User: The target is a bacterial transferase hexapeptide repeat protein from Bacillota.

Target sequence: MCNYDNVILDIAPVTIGNHCMLATHVQIYSAYHPLDPAGREAFIGLGKPVTLGDDVWVGGGSVILPGVTLGNNVIVGANSTVTKSFGDNVIIAGNPARILRENPNKFQK

Starting nanobody, numbered sequentially along the chain: QVQLVESGGGLVQPGRSLRLSCAASGYTLSLYPNAWYRQAPGKQRELVASIVSKSKINYADSVKGRFTISRDNGKNTVYLQMNSLKPEDTAVYYCNVDQDDYWGQGTQVTVSS

Folding the sequences together gives this model.
Amino acid sequence: MCNYDNVILDIAPVTIGNHCMLATHVQIYSAYHPLDPAGREAFIGLGKPVTLGDDVWVGGGSVILPGVTLGNNVIVGANSTVTKSFGDNVIIAGNPARILRENPNKFQK
Amino acid sequence: QVQLVESGGGLVQPGRSLRLSCAASGYTLSLYPNAWYRQAPGKQRELVASIVSKSKINYADSVKGRFTISRDNGKNTVYLQMNSLKPEDTAVYYCNVDQDDYWGQGTQVTVSS
């Protein structure tokens, strides 16, 4: 389920699993430009897939960067910047996002 | 302290199989991406396989259909099952956790007649 004002930039695939919730103003980017000025002046667009597993809850105002894969049962705290991938059963937050604690999965999948 | 211990390497003939193991201590593997990389002499280290969850697994094109990554959360161990080995698979294989943050010491795999 997505709330209003989400932005999904999907030059590469953005895959979202079942029972996911995106709060308001979540931004998912699968696209970026080269770091060098010459590449940017040439309008070179690059893509890395973004994948969210099942039961992912992304807090409002959070940004997910290109190439990120999140596992299952992941909570992303509000106003976080997710710059790298995380596994299953975690609560992450911050800029850059880090694990705050485990999020136990009481239902086996 | 985080420690990663690889095992299972060795010298084998082409067409045979090996199973690499990476046992972790100091943290829970399932909270992080796990991967196997390899580096042949004179070549850059390359991704072989990665696992984020049992349904989120990637392989290099050169090993698809021959190699299988898996994880046993109860033993906190990630595996690489390597079937139909070729001389081109000769390399030091490294276990990696949390992308670039934690690396094992490596285990040598040599595939030769």
């Amino acid at each position: 389920m997505c709330n209003y004002d989400n932005v999904i930039l999907d030059i590469a695939p953005v895959t979202i699993g079942n029972h996911c919730m995106l709060a308001t103003h979540v931004q998912i980017y699968s696209a970026y430009h080269p770091l060098d000025p010459a590449g940017r002046e040439a309008f070179i667009g690059l893509g890395k897939p973004v994948t969210l597993g099942d039961d992912v809850w992304v807090g409002g105002g959070s940004v997910i960067l290109p190439g990120v894969t999140l596992g299952n049962n992941v909570i992303v705290g509000a106003n976080s910047t997710v710059t790298k991938s995380f596994g299953d059963n975690v609560i992450i937050a911050g800029n850059p996002a880090r694990i705050l604690r485990e999020n136990p999965n009481k239902f086996q999948k | 302290q985080v420690q990663l211990v690889e095992s299972g390497g060795g010298l084998v003939q082409p067409g045979r199989s090996l199973r690499l193991s990476c046992a972790a201590s100091g943290y829970t593997l399932s909270l992080y991406p796990n991967a196997w990389y390899r580096q042949a002499p004179g070549k850059q280290r390359e991704l072989v396989a990665s696992i984020v969850s049992k349904s989120k697994i990637n392989y290099a094109d050169s090993v698809k259909g021959r190699f299988t990554i898996s994880r046993d959360n109860g033993k906190n161990t990630v595996y690489l099952q390597m079937n139909s080995l070729k001389p081109e698979d000769t390399a030091v294989y490294y276990c990696n956790v949390d992308q670039d943050d934690y690396w094992g010491q490596g285990t040598q795999v040599t595939v030769s007649s």

Expert: All the structures and effects here are computed predictions, with no lab measurement behind them.

User: What does Val52Glu do to the nanobody in the first round?

Expert: It is predicted to bind far worse. Val52, in CDR2, rests against the target's Thr69, and with glutamate there is no reliable model of the complex. A charge may be costly where a small nonpolar side chain meets the target. The starting design remains the running best.

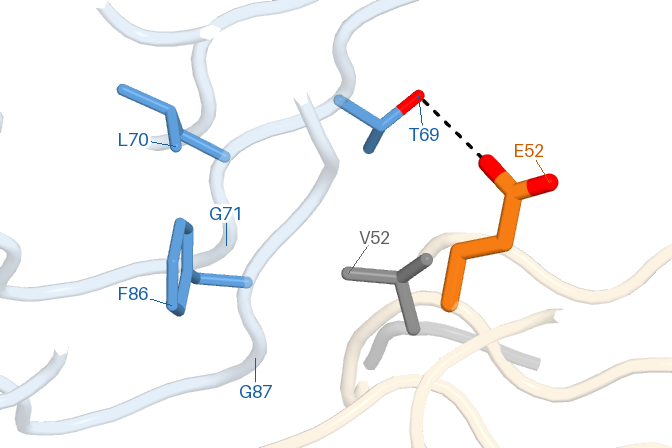
Val52Glu near the target's Thr69, Leu70 and Phe86, with the old side chain gray, the new one orange and target residues blue. Only one of the repeated predictions is pictured each time, with dashes for its possible hydrogen bonds; a bond that most other predictions lack is treated as absent in the text.

User: How about Tyr32Trp with Ser53Arg?

Expert: The pair is a large predicted loss and is dropped. In CDR1, Tyr32 lies against the target's Ile99, while Ser53 in CDR2 only grazes the target's Asn72 and Asp88. Both replacements are bulkier, so crowding is plausible, but the new binding mode is too uncertain to show which edit matters.

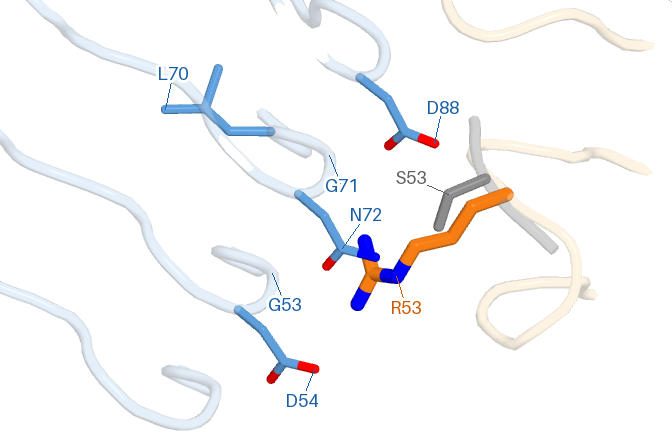
Ser53Arg near the target's Gly71, Asn72 and Asp88.

User: And Pro33Tyr, in CDR1?

Expert: This is predicted to boost binding, and it becomes the running best. Pro33 touches the target's Ser85 and Phe86, whereas tyrosine touches only Ser85, so the contacts alone don't explain the gain. A longer side chain may cover Ser85 better, or the loop may settle differently without proline's rigid ring.

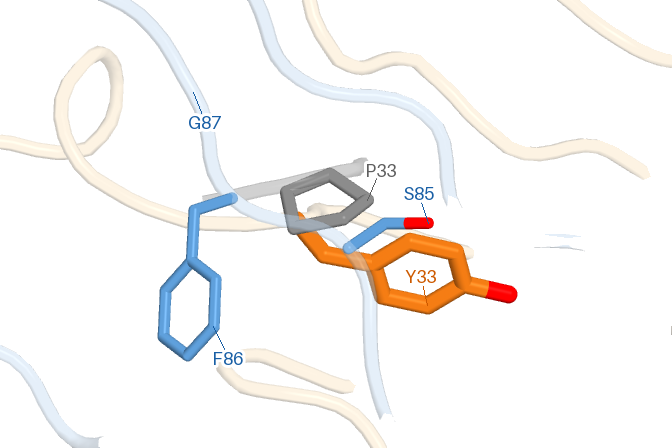
Pro33Tyr beside the target's Ser85, Phe86 and Gly87.

User: What happens with Ser30Leu?

Expert: Predicted affinity is lower, so serine stays. Ser30, in CDR1, makes a backbone-to-backbone hydrogen bond with the target's Asp88, and the leucine variant cannot be placed with confidence. Leucine has the same backbone groups, which suggests that its larger, greasy side chain suits this polar spot poorly.

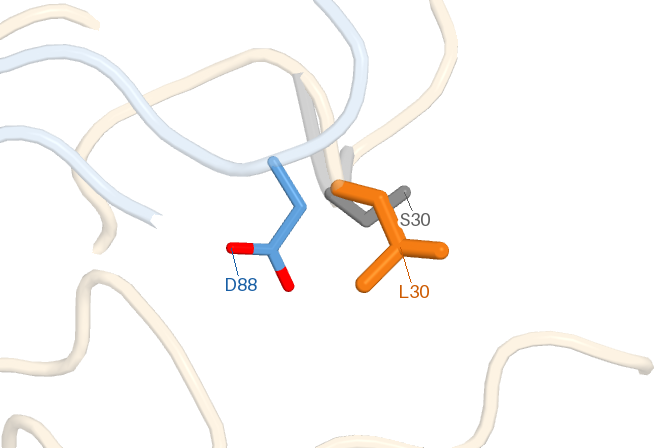
Ser30Leu beside the target's Asp88.

User: Suppose Tyr32Asn and Tyr33Asn go in together.

Expert: That is predicted to diminish binding sharply, and the running best stands. The two rings lie against the target's Ile99 and Ser85, respectively, and no dependable complex emerges without them. Short, polar asparagines probably cannot supply the same packing surface, though their separate effects are unknown.

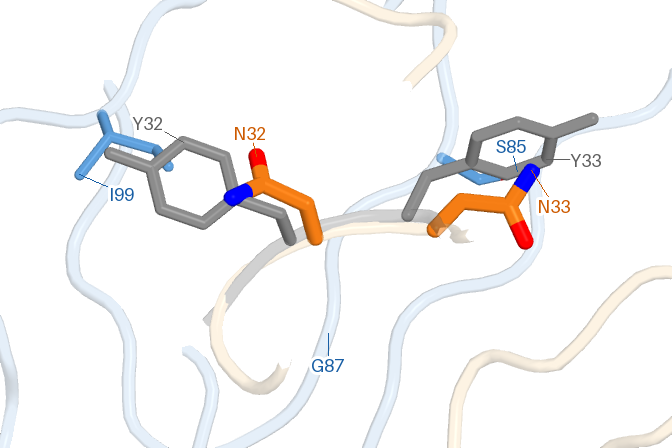
Tyr32Asn and Tyr33Asn with the target's Ser85, Gly87 and Ile99.

User: What about Ser30His plus Tyr33Ile?

Expert: This design is predicted to bind much worse and is set aside. Ser30's backbone bond to the target's Asp88 and Tyr33's contact with the target's Ser85 give way to an uncertain pose. Histidine enlarges position 30, as leucine does, and isoleucine puts branching close to the backbone at 33. Either could disturb CDR1.

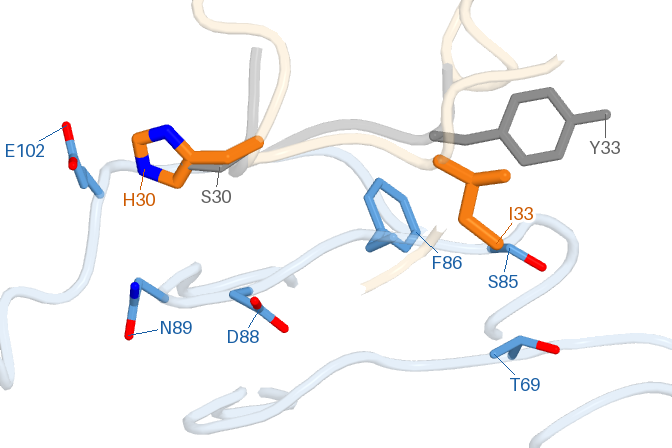
Ser30His and Tyr33Ile near the target's Ser85, Phe86 and Asp88.

User: How does Tyr33Val with Asp101Trp fare?

Expert: The combination is predicted to be strongly deleterious, so neither edit is kept. Asp101, in CDR3, forms a salt bridge with the target's Lys84, which tryptophan cannot do, and valine has less reach than Tyr33 toward the target's Ser85. Both are possible causes, with no trustworthy pose to separate them.

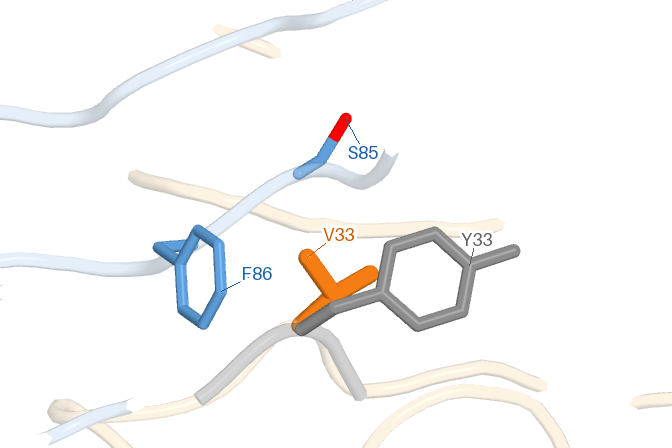
Tyr33Val beside the target's Ser85 and Phe86.

User: And Tyr33Met alone?

Expert: It is predicted to be neutral, and the running best keeps tyrosine. Methionine leans on the target's Ser85 just as tyrosine does. Position 33 therefore seems not to need an aromatic ring, and a long, flexible side chain may serve equally well.

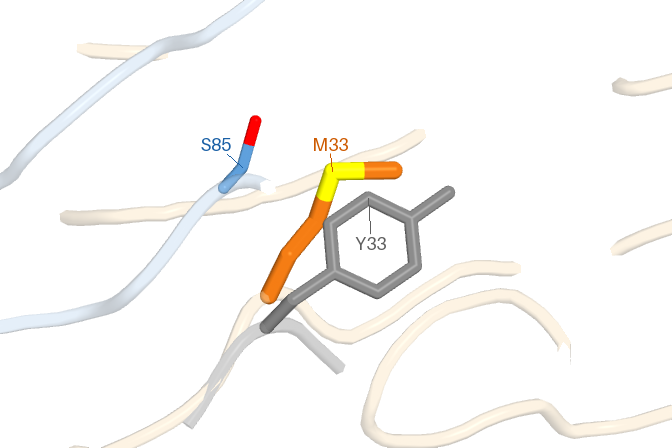
Tyr33Met beside the target's Ser85.

User: What do Leu31Ile and Tyr32Asn do?

Expert: Predicted affinity is far lower, and both are discarded. Leu31, in CDR1, hydrogen-bonds backbone to backbone with the target's Gly87 and contacts its Val90 and Glu102, while Tyr32 covers its Ile99. The variant has no convincing placement. Tyr32Asn now appears in two heavy predicted losses, which casts suspicion on it, but it has a partner edit each time.

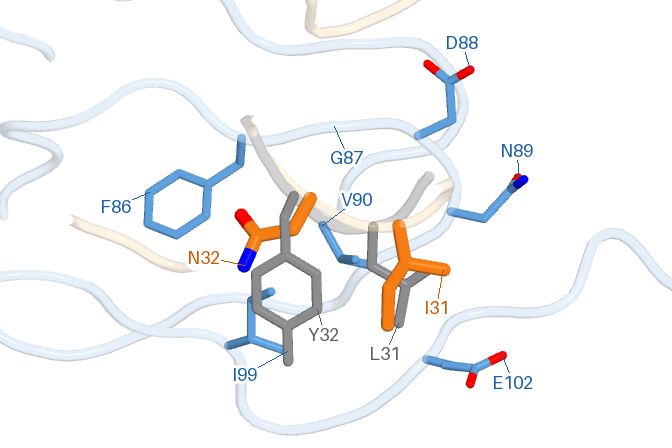
Leu31Ile and Tyr32Asn near the target's Gly87, Val90, Ile99 and Glu102.

User: What if Leu31Tyr is paired with Gln99Glu?

Expert: Predicted binding is about the same, so the running best is unchanged. Tyr31 retains leucine's contacts, reaches the target's Ile99 and adds a hydrogen bond to its Glu102. In CDR3, Glu99 keeps glutamine's contact with the target's Lys84 and its bond to the Ser85 backbone, and adds another hydrogen bond to Ser85. The extra bonds may merely replace bonds to water, or the two edits may offset each other.

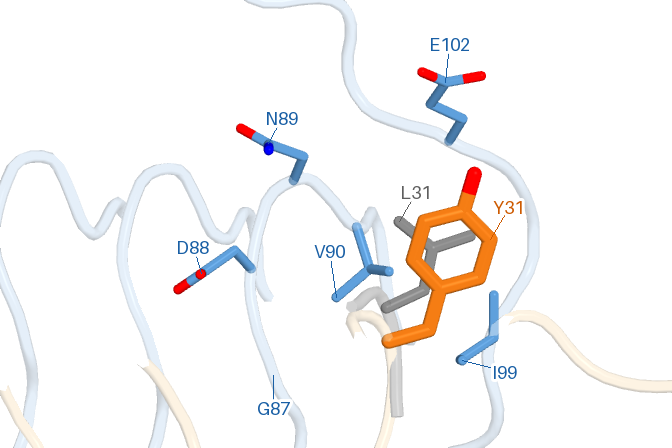
Leu31Tyr near the target's Gly87, Val90, Ile99 and Glu102.

User: How does Val52Lys do in this round?

Expert: It brings a large predicted loss, and valine stays. In the running best, Val52 nestles against the target's Thr69 and Leu70, but lysine leaves the pose unresolved. Since glutamate fares similarly, the trouble is probably length or charge of either sign at a snug, nonpolar contact.

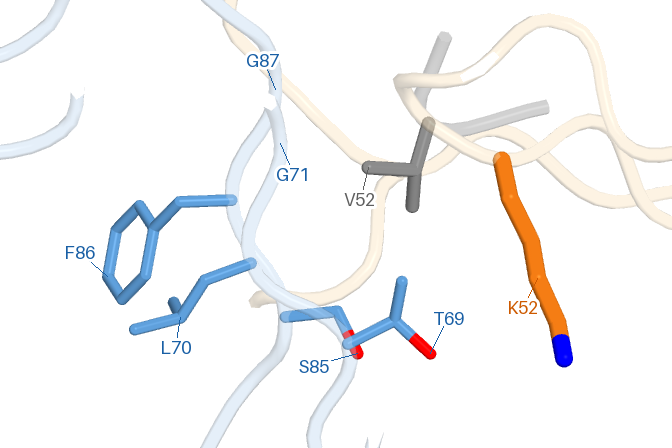
Val52Lys near the target's Thr69, Leu70 and Phe86.

User: Next, Tyr33Arg with Lys56Phe?

Expert: This design is predicted to bind better and takes over as the running best. Arg33 maintains the contact with the target's Ser85. In CDR2, Lys56 touches the target's Thr51 and Thr69, and phenylalanine extends that to its Gly53 and Gly71. Glycines leave backbone exposed, which can suit a flat ring, although the gain belongs to the pair of edits.

Elsewhere, Leu31 picks up the target's Ile99 and Tyr32 picks up its Phe86. Ser30 loses its backbone bond to the target's Asp88, so that bond appears dispensable.

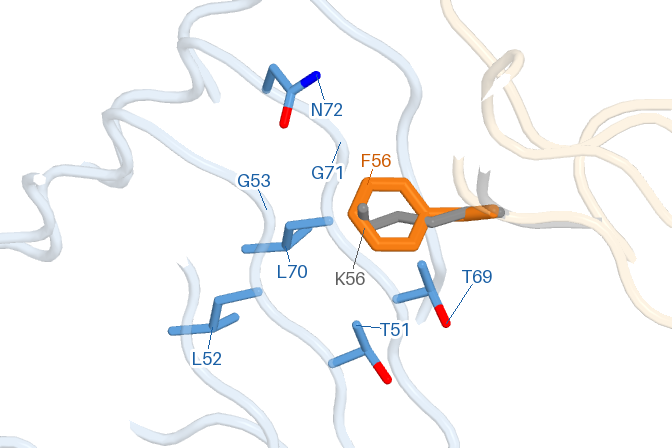
Lys56Phe near the target's Thr51, Gly53, Thr69 and Gly71.

User: What does Ser53Gly do on its own?

Expert: It makes little difference to predicted affinity and is not adopted. The nanobody's Ser53 only brushes the target's Asp88, and glycine brushes Gly87 and Asp88. Nearby, Lys54 gains a backbone hydrogen bond to the target's Asp88, and Phe56 reaches its Asn72.

However, Leu31 leaves the target's Val90, and the target's Lys84 loses both its salt bridge with Asp98 and its contact with Gln99. These changes may cancel out.

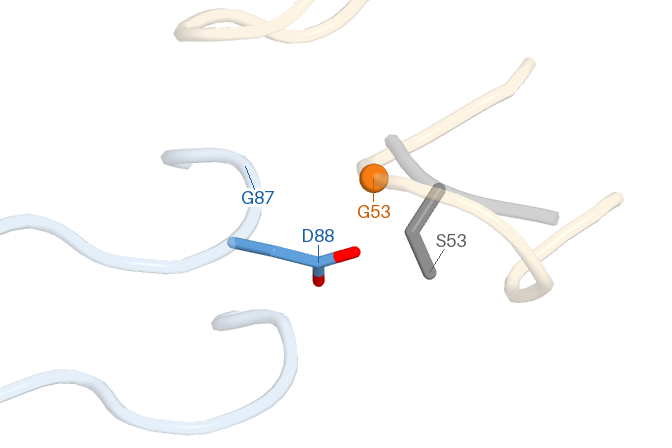
Ser53Gly beside the target's Gly87 and Asp88.

User: And Ser53Gly together with Gln99Glu?

Expert: Together they give a predicted gain, and both enter the running best. The nanobody's Gly53 again makes only glancing contact, and the new Lys54 and Phe56 contacts return, this time without the losses seen with glycine alone. Like glutamine, Glu99 lies against the target's Lys84 and hydrogen-bonds to its Ser85 backbone.

The comparison with Ser53Gly alone suggests that Glu99 helps in this setting. Its negative charge may steady CDR3 beside the positive lysine, though it forms no salt bridge of its own.

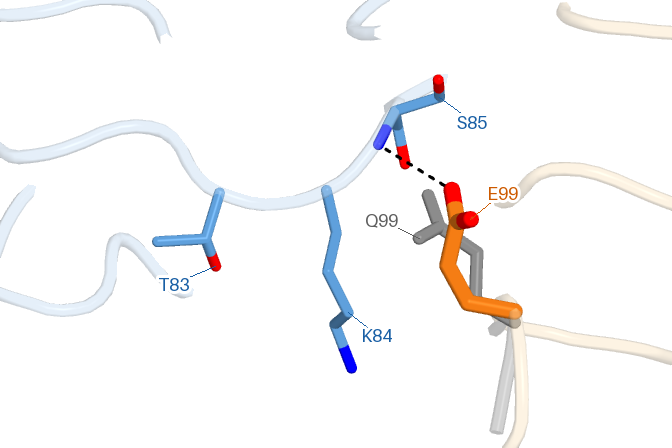
Gln99Glu near the target's Thr83, Lys84 and Ser85.

User: What about Leu31Ile with Arg33Ser?

Expert: These edits are predicted to diminish binding and are not carried forward. Ile31 keeps leucine's backbone bond to the target's Gly87 and its contacts with Val90, Ile99 and Glu102. Ser33, however, only skims the target's Ser85 and Gly87, where arginine packs against Ser85.

Tyr32 also loses the target's Phe86, and Phe56 loses its Asn72. New hydrogen bonds from Thr28 to the target's Glu102 and from Ser30 to its Asp88 apparently don't compensate. The shorter side chain at 33 is the likelier cause, but it isn't isolated.

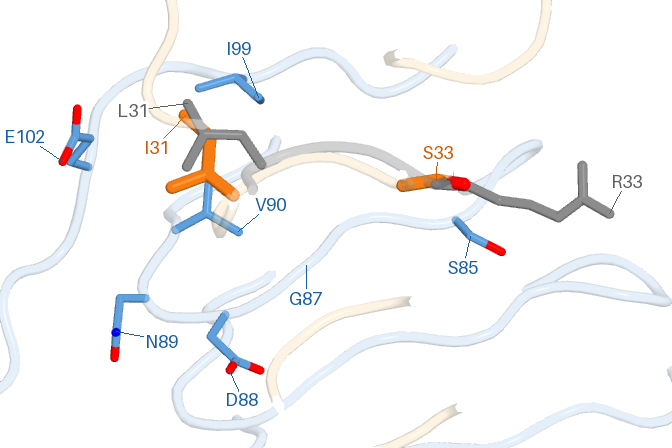
Leu31Ile and Arg33Ser near the target's Ser85, Gly87, Val90, Ile99 and Glu102.

User: And Phe56Arg?

Expert: The nanobody is predicted to bind far worse, so phenylalanine stays. Phe56 spreads across the target's Thr51, Gly53, Thr69, Gly71 and Asn72. Arginine still touches Gly53 and Thr69 and hydrogen-bonds to Asn72, but loses Thr51 and Gly71. Tyr32 also slips off the target's Phe86, while Ser30 regains its backbone bond to Asp88. This patch seems to favor a broad ring over a flexible, charged chain.

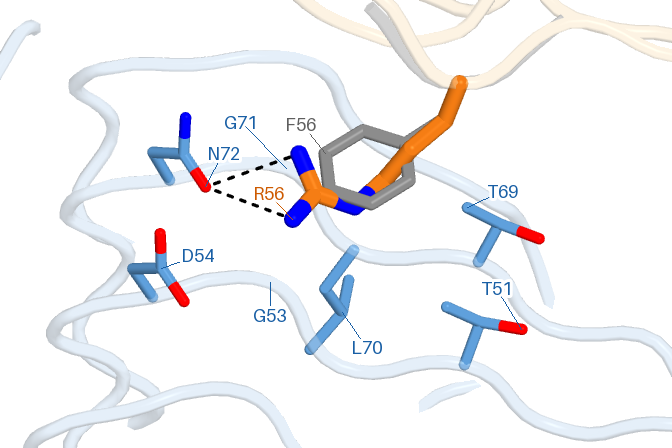
Phe56Arg near the target's Thr51, Gly53, Thr69, Gly71 and Asn72.

User: Which design is best overall?

Expert: It is the one carrying Pro33Arg, Ser53Gly, Lys56Phe and Gln99Glu relative to the start. It is predicted to bind far better than the starting nanobody, with a confidently modelled interface.

Final sequence: QVQLVESGGGLVQPGRSLRLSCAASGYTLSLYRNAWYRQAPGKQRELVASIVGKSFINYADSVKGRFTISRDNGKNTVYLQMNSLKPEDTAVYYCNVDEDDYWGQGTQVTVSS

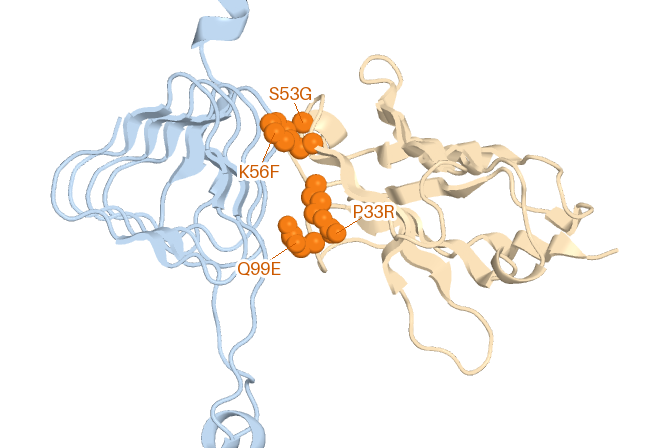
The whole final complex, with the target pale blue, the nanobody pale orange and the side chains that differ from the start as orange spheres.

User: So what does this target want from a binder?

Expert: In CDR1, the predictions favor sizeable packing side chains. Leu31 bonds to the backbone of the target's Gly87 and covers its Val90, Ile99 and Glu102, while Tyr32 meets its Phe86 and Ile99. Position 33 appears to want a long side chain, such as tyrosine, methionine or arginine, against the target's Ser85.

In CDR2, they favor compact, nonpolar Val52 on the target's Thr69 and aromatic Phe56 on the patch around its Gly53 and Gly71. Glycine at the nanobody's position 53, which helps only alongside Glu99, may let the Lys54 backbone reach the target's Asp88. In CDR3, they favor acidic side chains around the target's Lys84, with Asp98 and Asp101 forming salt bridges and Glu99 alongside.

They disfavor charge at 52, arginine at 56 and leucine at 30. Less certainly, because the evidence comes from paired edits, they argue against replacing Tyr32 or Asp101 and against short or beta-branched side chains at 33. Extra hydrogen bonds are no guarantee of a predicted gain, especially when packing is lost.